The starting design was a 126-residue nanobody set against a DUF2799 domain-containing protein from Pseudoalteromonas.

Target: MRYPIILLTLFLSACSSTETFITAEQCGTQNWKKLGYSSAMKGESIRIFDQVKKICNSQQAALAQPIFVDGYSDGLIEYCTFDNGFKIGESGLTSDSICPLELRKEFLAGYRQAKLIRDQTLAEMEREKRMRESMPNSANTPRSGNGN

Starting nanobody: QVQLQESGGGLVQAGGSLRLSCAASGSDLEEYSVGWYRQAPGKEREFVAGINVLDATLYADSVKGRFTISRDNAKNTVYLQMNSLKPEDTAVYYCAVRSFPLSRYYLGREDLYDYWGQGTQVTVSS

The predicted pose of the binder on its target:
């Protein structure tokens, strides 16, 4: 009897609710520096600011942009670190790096190290699973066999 | 590493126009703040125009209304359109880039630019 081999196709659940980046009511009251900072800390592209251009009038967007960019740049300093690269790599997420060139090496070093550790751990878990499944007295083996 | 190549310089009569190009290889210019600088003989290098990653622009007072900076991401190129040229615009023109985002108010800070082109000569005869 053969155990069923489950091909694990993890769909990374992309079912997060879509939320509006900002609302029209926020155009006059938003803390643009804090929003820029938090956008970088979430790994969002700086181009997320294009939504401000669509939602707010041109004068509001023009006044907001330099403040948003300053906050975003502050966020990049904290986001683009070895430690955060490691955190991202541990989670199994892919990196679409937003890091500027001068910070990119440190971020990628952390990311690659964590990914290597994670990949090695998964490979060991799979090897141990195969060894348990091949043993004659596996508690999960049906008597005929199978596989099934 | 980004590598920058300026082109479009040359000799032109006063009142004429030139368009300078800054083309990049090794990286996408759309991710960069780009500045144009110029250096005339016997003078220090000075800011001319800049464009940030969100297309906000800054111009030196001496060129406002005559020069226009623009970006063509499909060609990976930034342009400096120079109209109504004067003999005082005679200089070597350099493009420079910063991968770290700059607000428009920092586009004139020469010390913030990481990579520089070799320069292209612009000569405006009277």
């Amino acid at each position: 009897m053969r155990y069923p081999i489950i091909l694990l196709t993890l769909f990374l659940s992309a079912c997060s609710s879509t939320e509006t980046f900002i609302t029209a009511e926020q155009c006059g009251t938003q803390n643009w520096k804090k929003l820029g900072y938090s956008s970088a800390m979430k790994g969002e592209s700086i181009r997320i600011f294009d939504q401000v251009k669509k939602i707010c009038n041109s004068q509001q967007a023009a006044l907001a942009q330099p403040i948003f960019v300053d906050g975003y740049s502050d966020g990049l300093i904290e986001y683009c670190t070895f430690d955060n690269g490691f955190k991202i790599g541990e989670s199994g997420l892919t990196s679409d790096s937003i890091c500027p060139l001068e910070l990119r090496k440190e971020f990628l070093a952390g990311y690659r190290q964590a990914k290597l550790i994670r990949d090695q751990t998964l490979a060991e878990m799979e090897r141990e699973k195969r060894m348990r499944e091949s043993m004659p007295n596996s508690a999960n083996t049906p008597r005929s066999g199978n596989g099934n | 590493q980004v590598q920058l190549q300026e082109s479009g310089g040359g000799l032109v009569q006063a009142g004429g126009s030139l368009r300078l190009s800054c083309a990049a290889s090794g990286s996408d210019l759309e991710e960069y703040s780009v500045g144009w600088y110029r250096q005339a003989p016997g003078k220090e290098r000075e800011f001319v125009a800049g464009i940030n990653v969100l297309d906000a622009t800054l111009y030196a007072d001496s060129v406002k209304g005559r020069f226009t900076i623009s970006r063509d991401n499909a060609k990976n190129t930034v342009y400096l359109q120079m109209n109504s040229l004067k003999p005082e615009d005679t200089a070597v023109y350099y493009c420079a880039v910063r991968s770290f985002p700059l607000s428009r108010y920092y586009l004139g800070r020469e010390d913030l630019y990481d990579y520089w082109g070799q320069g292209t000569q612009v000569t405006v005869s009277s």

Residues are numbered sequentially along each chain, not by an antibody scheme. Every structure and outcome here was computed, and binding was never measured.

The nanobody engaged a mostly helical surface through two loops. In CDR2, N52, V53 and L54 met the target around I46, R47, F49 and Q65. CDR3 ran along the target's P66 to I77 and reached its P100 to L103. Each mutant was compared with the parent sequence, the best design up to that point.

## Mutant 1: D114->T

D114, in CDR3, sat close to the target's similarly charged E102. Replacing it with threonine was predicted to be beneficial. T114 only grazed E102, but the nanobody's Y32 now packed on target L101, and its F100 backbone hydrogen-bonded to E102. Relief of charge repulsion probably let the loop settle. T114 was carried forward.

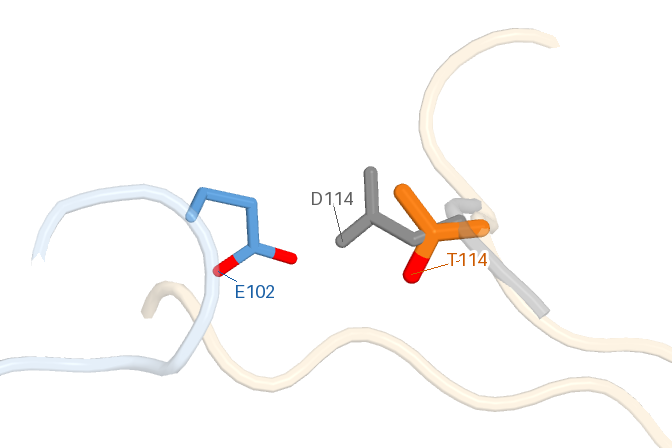
D114->T beside target E102, with the old side chain in gray, the new one in orange and target residues in blue. In every panel, a dashed line is a polar contact in that particular model; the text follows the consensus of the predictions, so the two can differ.

## Mutant 2: Y32->K and L54->D

Y32, in CDR1, rested on target L101. L54 packed against the target's I46, R47, F49 and Q65, while its backbone hydrogen-bonded to K53 and Q65. The pair was predicted to be strongly deleterious, leaving no reliable pose. Both mutations put charge on largely nonpolar contacts, and either could have been responsible.

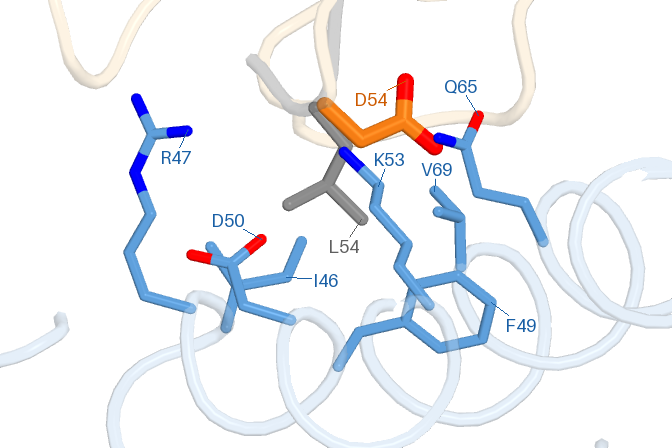
L54->D laid onto the parent's pose, near target I46, R47, F49 and Q65.

## Mutant 3: L54->K and S99->A

L54 lay against the target's I46 and F49. S99, in CDR3, packed on target P100 and L101 and hydrogen-bonded to the L101 backbone and, through its own backbone, to E102. The prediction was strongly deleterious, and the complex could not be placed with confidence. Lysine brought charge and alanine removed a hydroxyl, but their effects could not be separated.

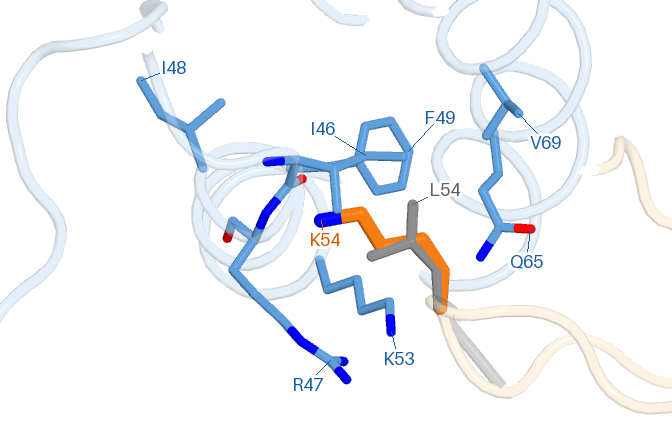
L54->K laid onto the parent's pose, near target I46, R47, F49 and K53.

## Mutant 4: L54->R

Here only L54 changed, at its site among the target's I46, R47, F49 and Q65. Arginine was predicted to be severely deleterious, with no dependable pose. A long, positive side chain probably suited neither the nonpolar patch nor the target's nearby R47 and K53.

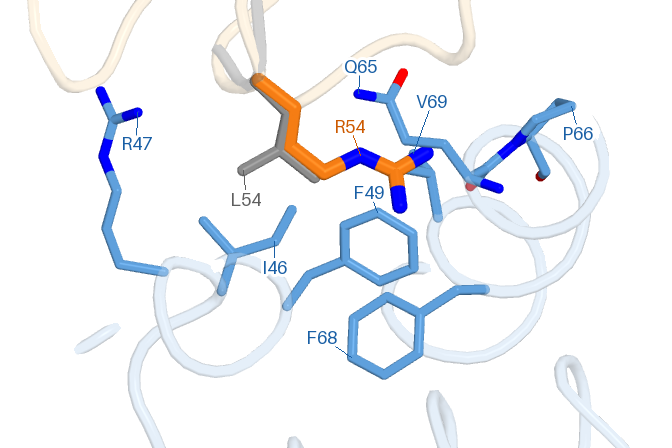
L54->R laid onto the parent's pose, near target I46, R47, F49 and Q65.

## Mutant 5: S99->R

S99 lay against the target's P100 and L101, hydrogen-bonding to the L101 backbone. The mutation was predicted to be strongly deleterious, and no trustworthy arrangement emerged. Although target E102 offered an opposite charge, arginine was probably too large to replace a hydroxyl held so near the target's main chain.

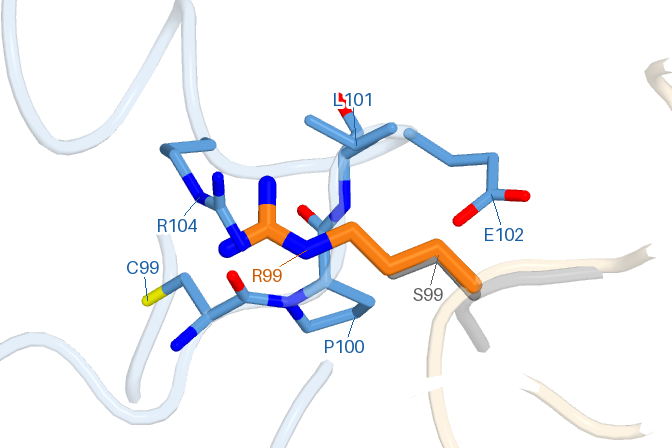
S99->R laid onto the parent's pose, near target P100, L101 and E102.

## Mutant 6: L54->Y and Y106->N

L54 packed around the target's I46 and F49, whereas Y106, in CDR3, only brushed target D70. Together the mutations were predicted to be highly deleterious, and the pose became uncertain. An oversized ring at the more extensive contact was the likelier cause, though neither mutation was tested alone.

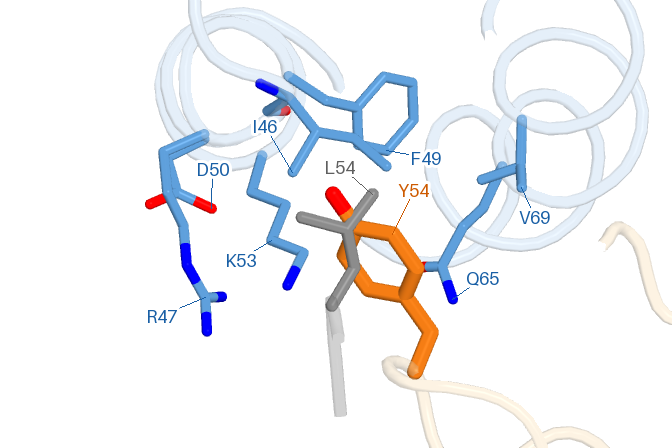
L54->Y near target I46, R47, F49 and Q65.

## Mutant 7: L54->I

L54, which touched the target's I46, R47, F49 and Q65, was exchanged for its isomer. This was predicted to be strongly deleterious. I54 lost the packing on R47 and the backbone hydrogen bond to Q65. Hydrogen bonds from the nanobody's N52 to target Q65 and from its P101 backbone to target S73 also disappeared. Shape evidently mattered, since isoleucine is similarly hydrophobic but branches nearer the backbone.

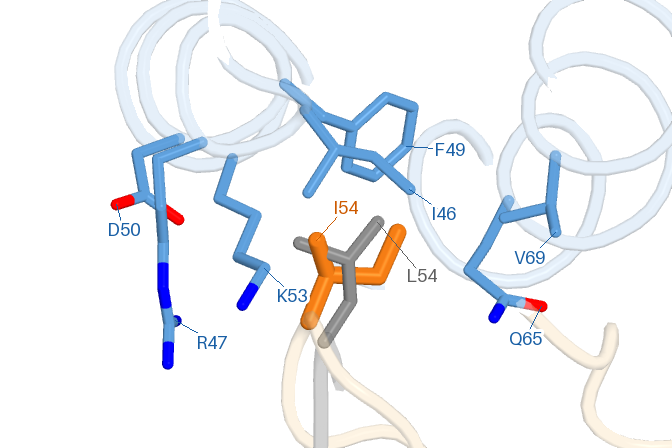
L54->I near target I46, R47, F49, K53 and Q65.

## Mutant 8: A56->H

A56, in CDR2, made only glancing contact with target Q65. Histidine there was predicted to be severely deleterious, giving no credible pose. So light a contact did not explain the result, although the ring may have crowded the region where the nanobody's N52 and L54 met Q65.

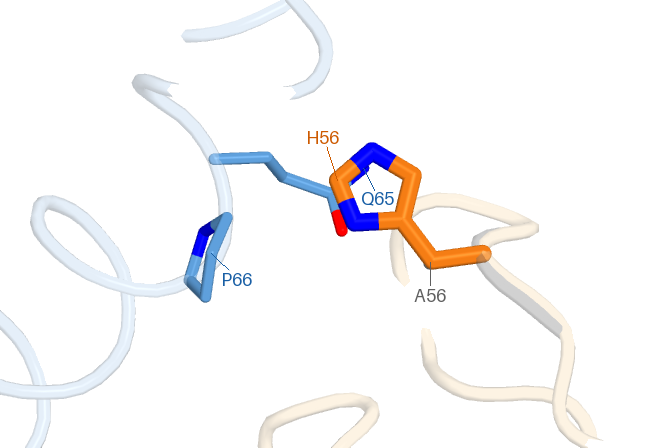
A56->H laid onto the parent's pose, near target Q65 and P66.

## Mutant 9: S99->T and P101->S

S99 contacted the target's P100, L101 and E102. The nanobody's P101 packed on target I46 and L76, and its backbone hydrogen-bonded to S73. This combination was predicted to be strongly deleterious, with no well-defined pose. Losing proline could have cost nonpolar packing and loop rigidity, but this mutant alone could not assign the cause.

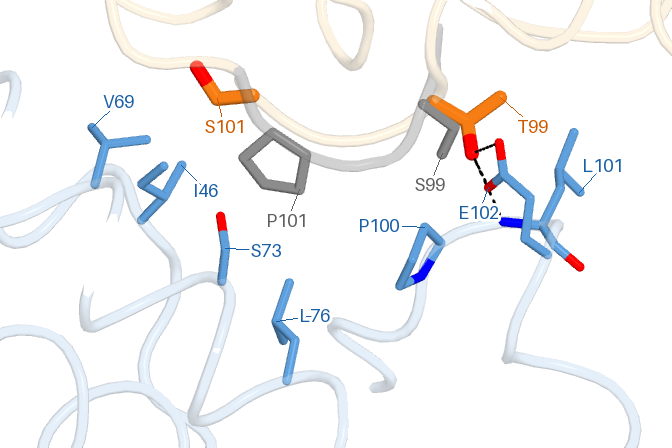
S99->T and P101->S near target I46, S73, L76, P100 and L101.

## Mutant 10: N52->D and Y115->W

N52, in CDR2, hydrogen-bonded to target Q65, and Y115, in CDR3, packed on target L101. The two mutations were predicted to be beneficial. D52 scarcely reached Q65, while W115 stayed on L101. The larger ring may have covered that leucine better, or the acid may have complemented the target's R47 and K53. Neither was isolated, and both entered the parent sequence.

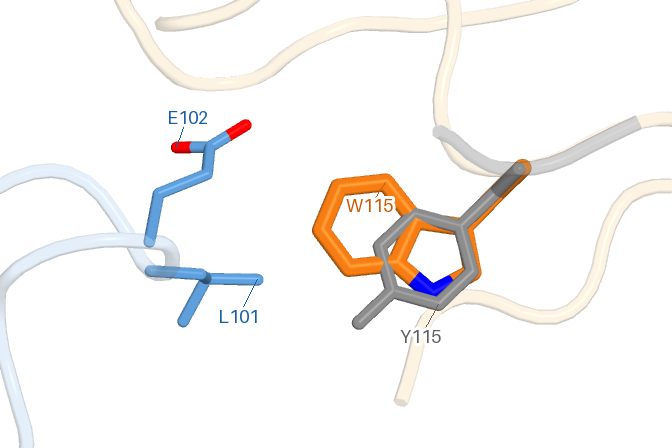
Y115->W beside target L101 and E102.

## Mutant 11: L102->R

The nanobody's L102, in CDR3, lightly touched target V69 and S73. Arginine was predicted to be neutral. It packed on S73 and formed a salt bridge with target D74, while the nanobody's S103 gained hydrogen bonds to target D70. However, the nanobody's D55 lost a salt bridge to target R47. Gains and losses may have cancelled, and the parent sequence was retained.

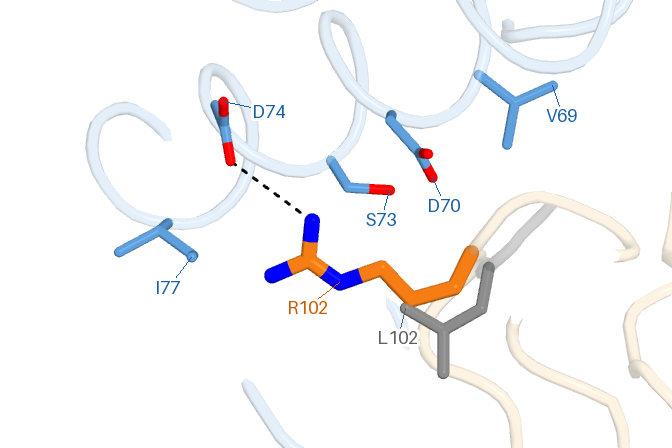
L102->R near target V69, D70, S73 and D74.

## Mutant 12: T114->Y

T114 sat at the edge of target E102, hardly touching it. The predicted effect of tyrosine was neutral. Y114 packed on E102, and the nanobody's S103 gained a hydrogen bond to target D70. Shedding the negative charge at this position seemed to matter more than adding bulk, and T114 stayed.

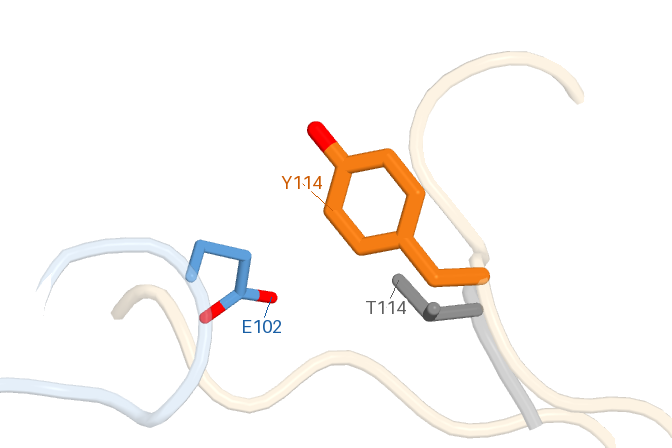
T114->Y beside target E102.

## Mutant 13: L54->M

L54 still packed on the target's I46, R47, F49 and Q65, with backbone hydrogen bonds to K53 and Q65. Methionine was predicted to be strongly deleterious. M54 lost the R47 packing and both hydrogen bonds, and the nanobody's D55 lost its salt bridge to R47. Gains in CDR3 did not compensate. As with isoleucine, hydrophobicity without leucine's shape apparently failed to seat CDR2.

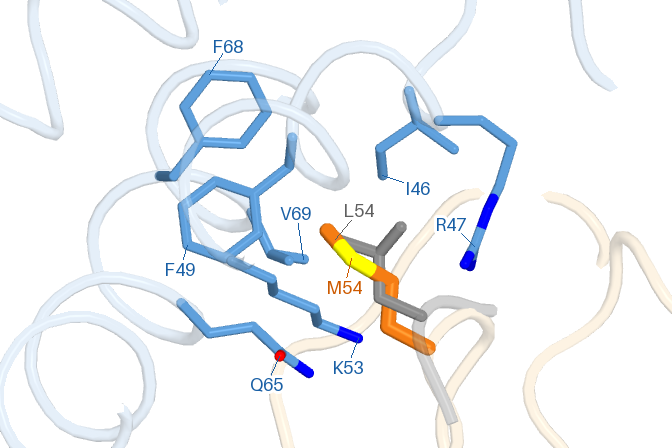
L54->M near target I46, R47, F49, K53 and Q65.

## Mutant 14: V53->F

V53, in CDR2, packed on target I46 and hydrogen-bonded through its backbone to R47. Phenylalanine was predicted to be deleterious, though less so than the mutations at position 54. F53 kept both interactions, so the contacts offered no explanation.

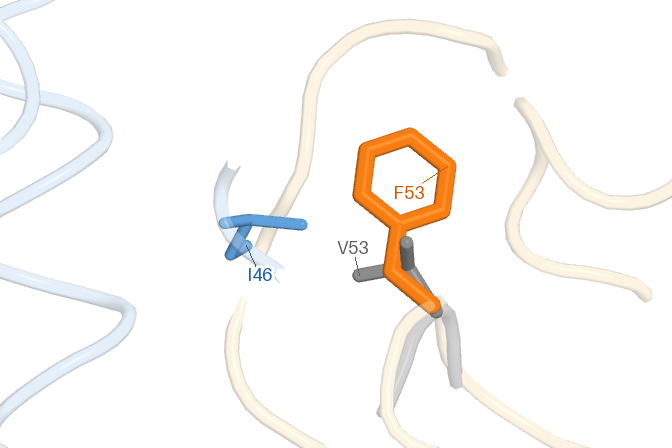
V53->F beside target I46.

## Mutant 15: S99->I

S99 packed on the target's P100 and L101 and hydrogen-bonded to L101 and E102. The change was predicted to be highly deleterious. I99 packed on L101 and E102 but lost P100 and both hydrogen bonds, and the nanobody's F100 lost its backbone bond to E102. A larger side chain without a hydroxyl probably disturbed this polar network.

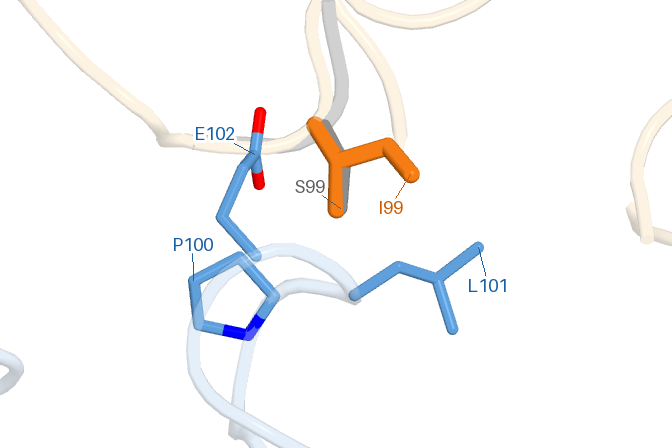
S99->I near target P100, L101 and E102.

## Mutant 16: S99->T

S99, with its contacts to the target's P100, L101 and E102, now became threonine with no accompanying mutation. This was predicted to be beneficial. T99 kept every serine contact and added a hydrogen bond to E102, probably because it preserved the hydroxyl while adding only a methyl. Elsewhere, the nanobody's E31 gained packing on target R47 and its P101 on target Y72, although its V53 left I46 and its D55 lost the salt bridge to R47.

T99 joined the parent sequence. In hindsight, P101->S was the likely problem in mutant 9, although that mutant had a different parent.

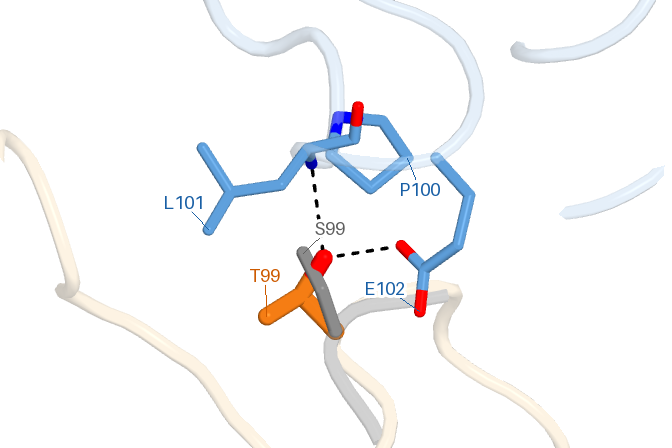
S99->T near target P100, L101 and E102.

## Mutant 17: E31->H and P101->I

E31, in CDR1, packed on target R47. The nanobody's P101 packed on the target's I46, Y72, L76 and P100 and hydrogen-bonded through its backbone to S73. The pair was predicted to be strongly deleterious. H31 made no stable contact, I101 lost P100, and the nanobody's T99 lost its P100 packing, its hydrogen bond to L101 and its backbone bond to E102. Proline may have held CDR3 in shape, but the histidine could also have contributed.

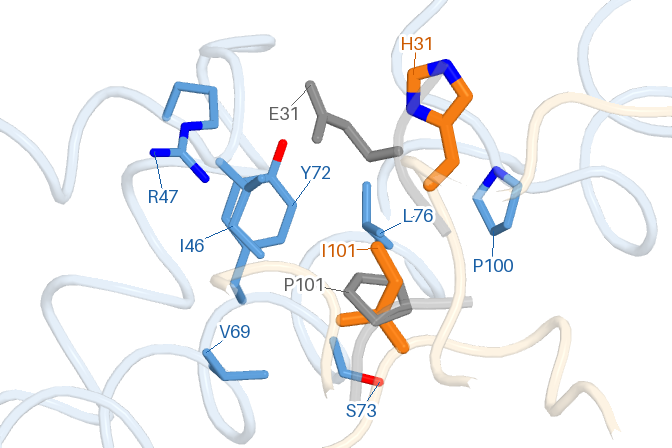
P101->I and E31->H near target I46, R47, Y72, L76 and P100.

## The final design

Mutant 16 was the best overall, carrying N52->D, S99->T, D114->T and Y115->W. It was predicted to be far better than the starting design, with a confidently modelled interface.

Final nanobody: QVQLQESGGGLVQAGGSLRLSCAASGSDLEEYSVGWYRQAPGKEREFVAGIDVLDATLYADSVKGRFTISRDNAKNTVYLQMNSLKPEDTAVYYCAVRTFPLSRYYLGREDLYTWWGQGTQVTVSS

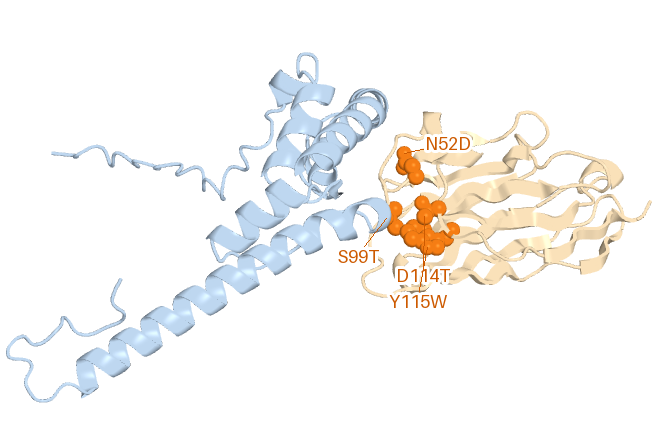
The final complex, with the target in pale blue, the nanobody in pale orange and side chains that differ from the start as orange spheres.

## What the predictions favor

The predictions favored two anchors on the nanobody. One was leucine at 54, fitted among the target's I46, R47, F49, Q65 and V69. The other was CDR3 positions 99 to 101: a small hydroxyl side chain, preferably threonine, against target L101 and E102, followed by F100 on target I77 and L103 and P101 on target I46, Y72 and L76. F100 was never varied, and P101 changed only in double mutants.

Around these anchors, the predictions favored an uncharged residue at 114 beside target E102, and were consistent with an aromatic at 115 on target L101. Position 102 tolerated arginine without gain. They disfavored every replacement tried for L54, even close hydrophobic relatives, as well as large side chains lacking a hydroxyl at 99 and bulky rings at 53 or 56.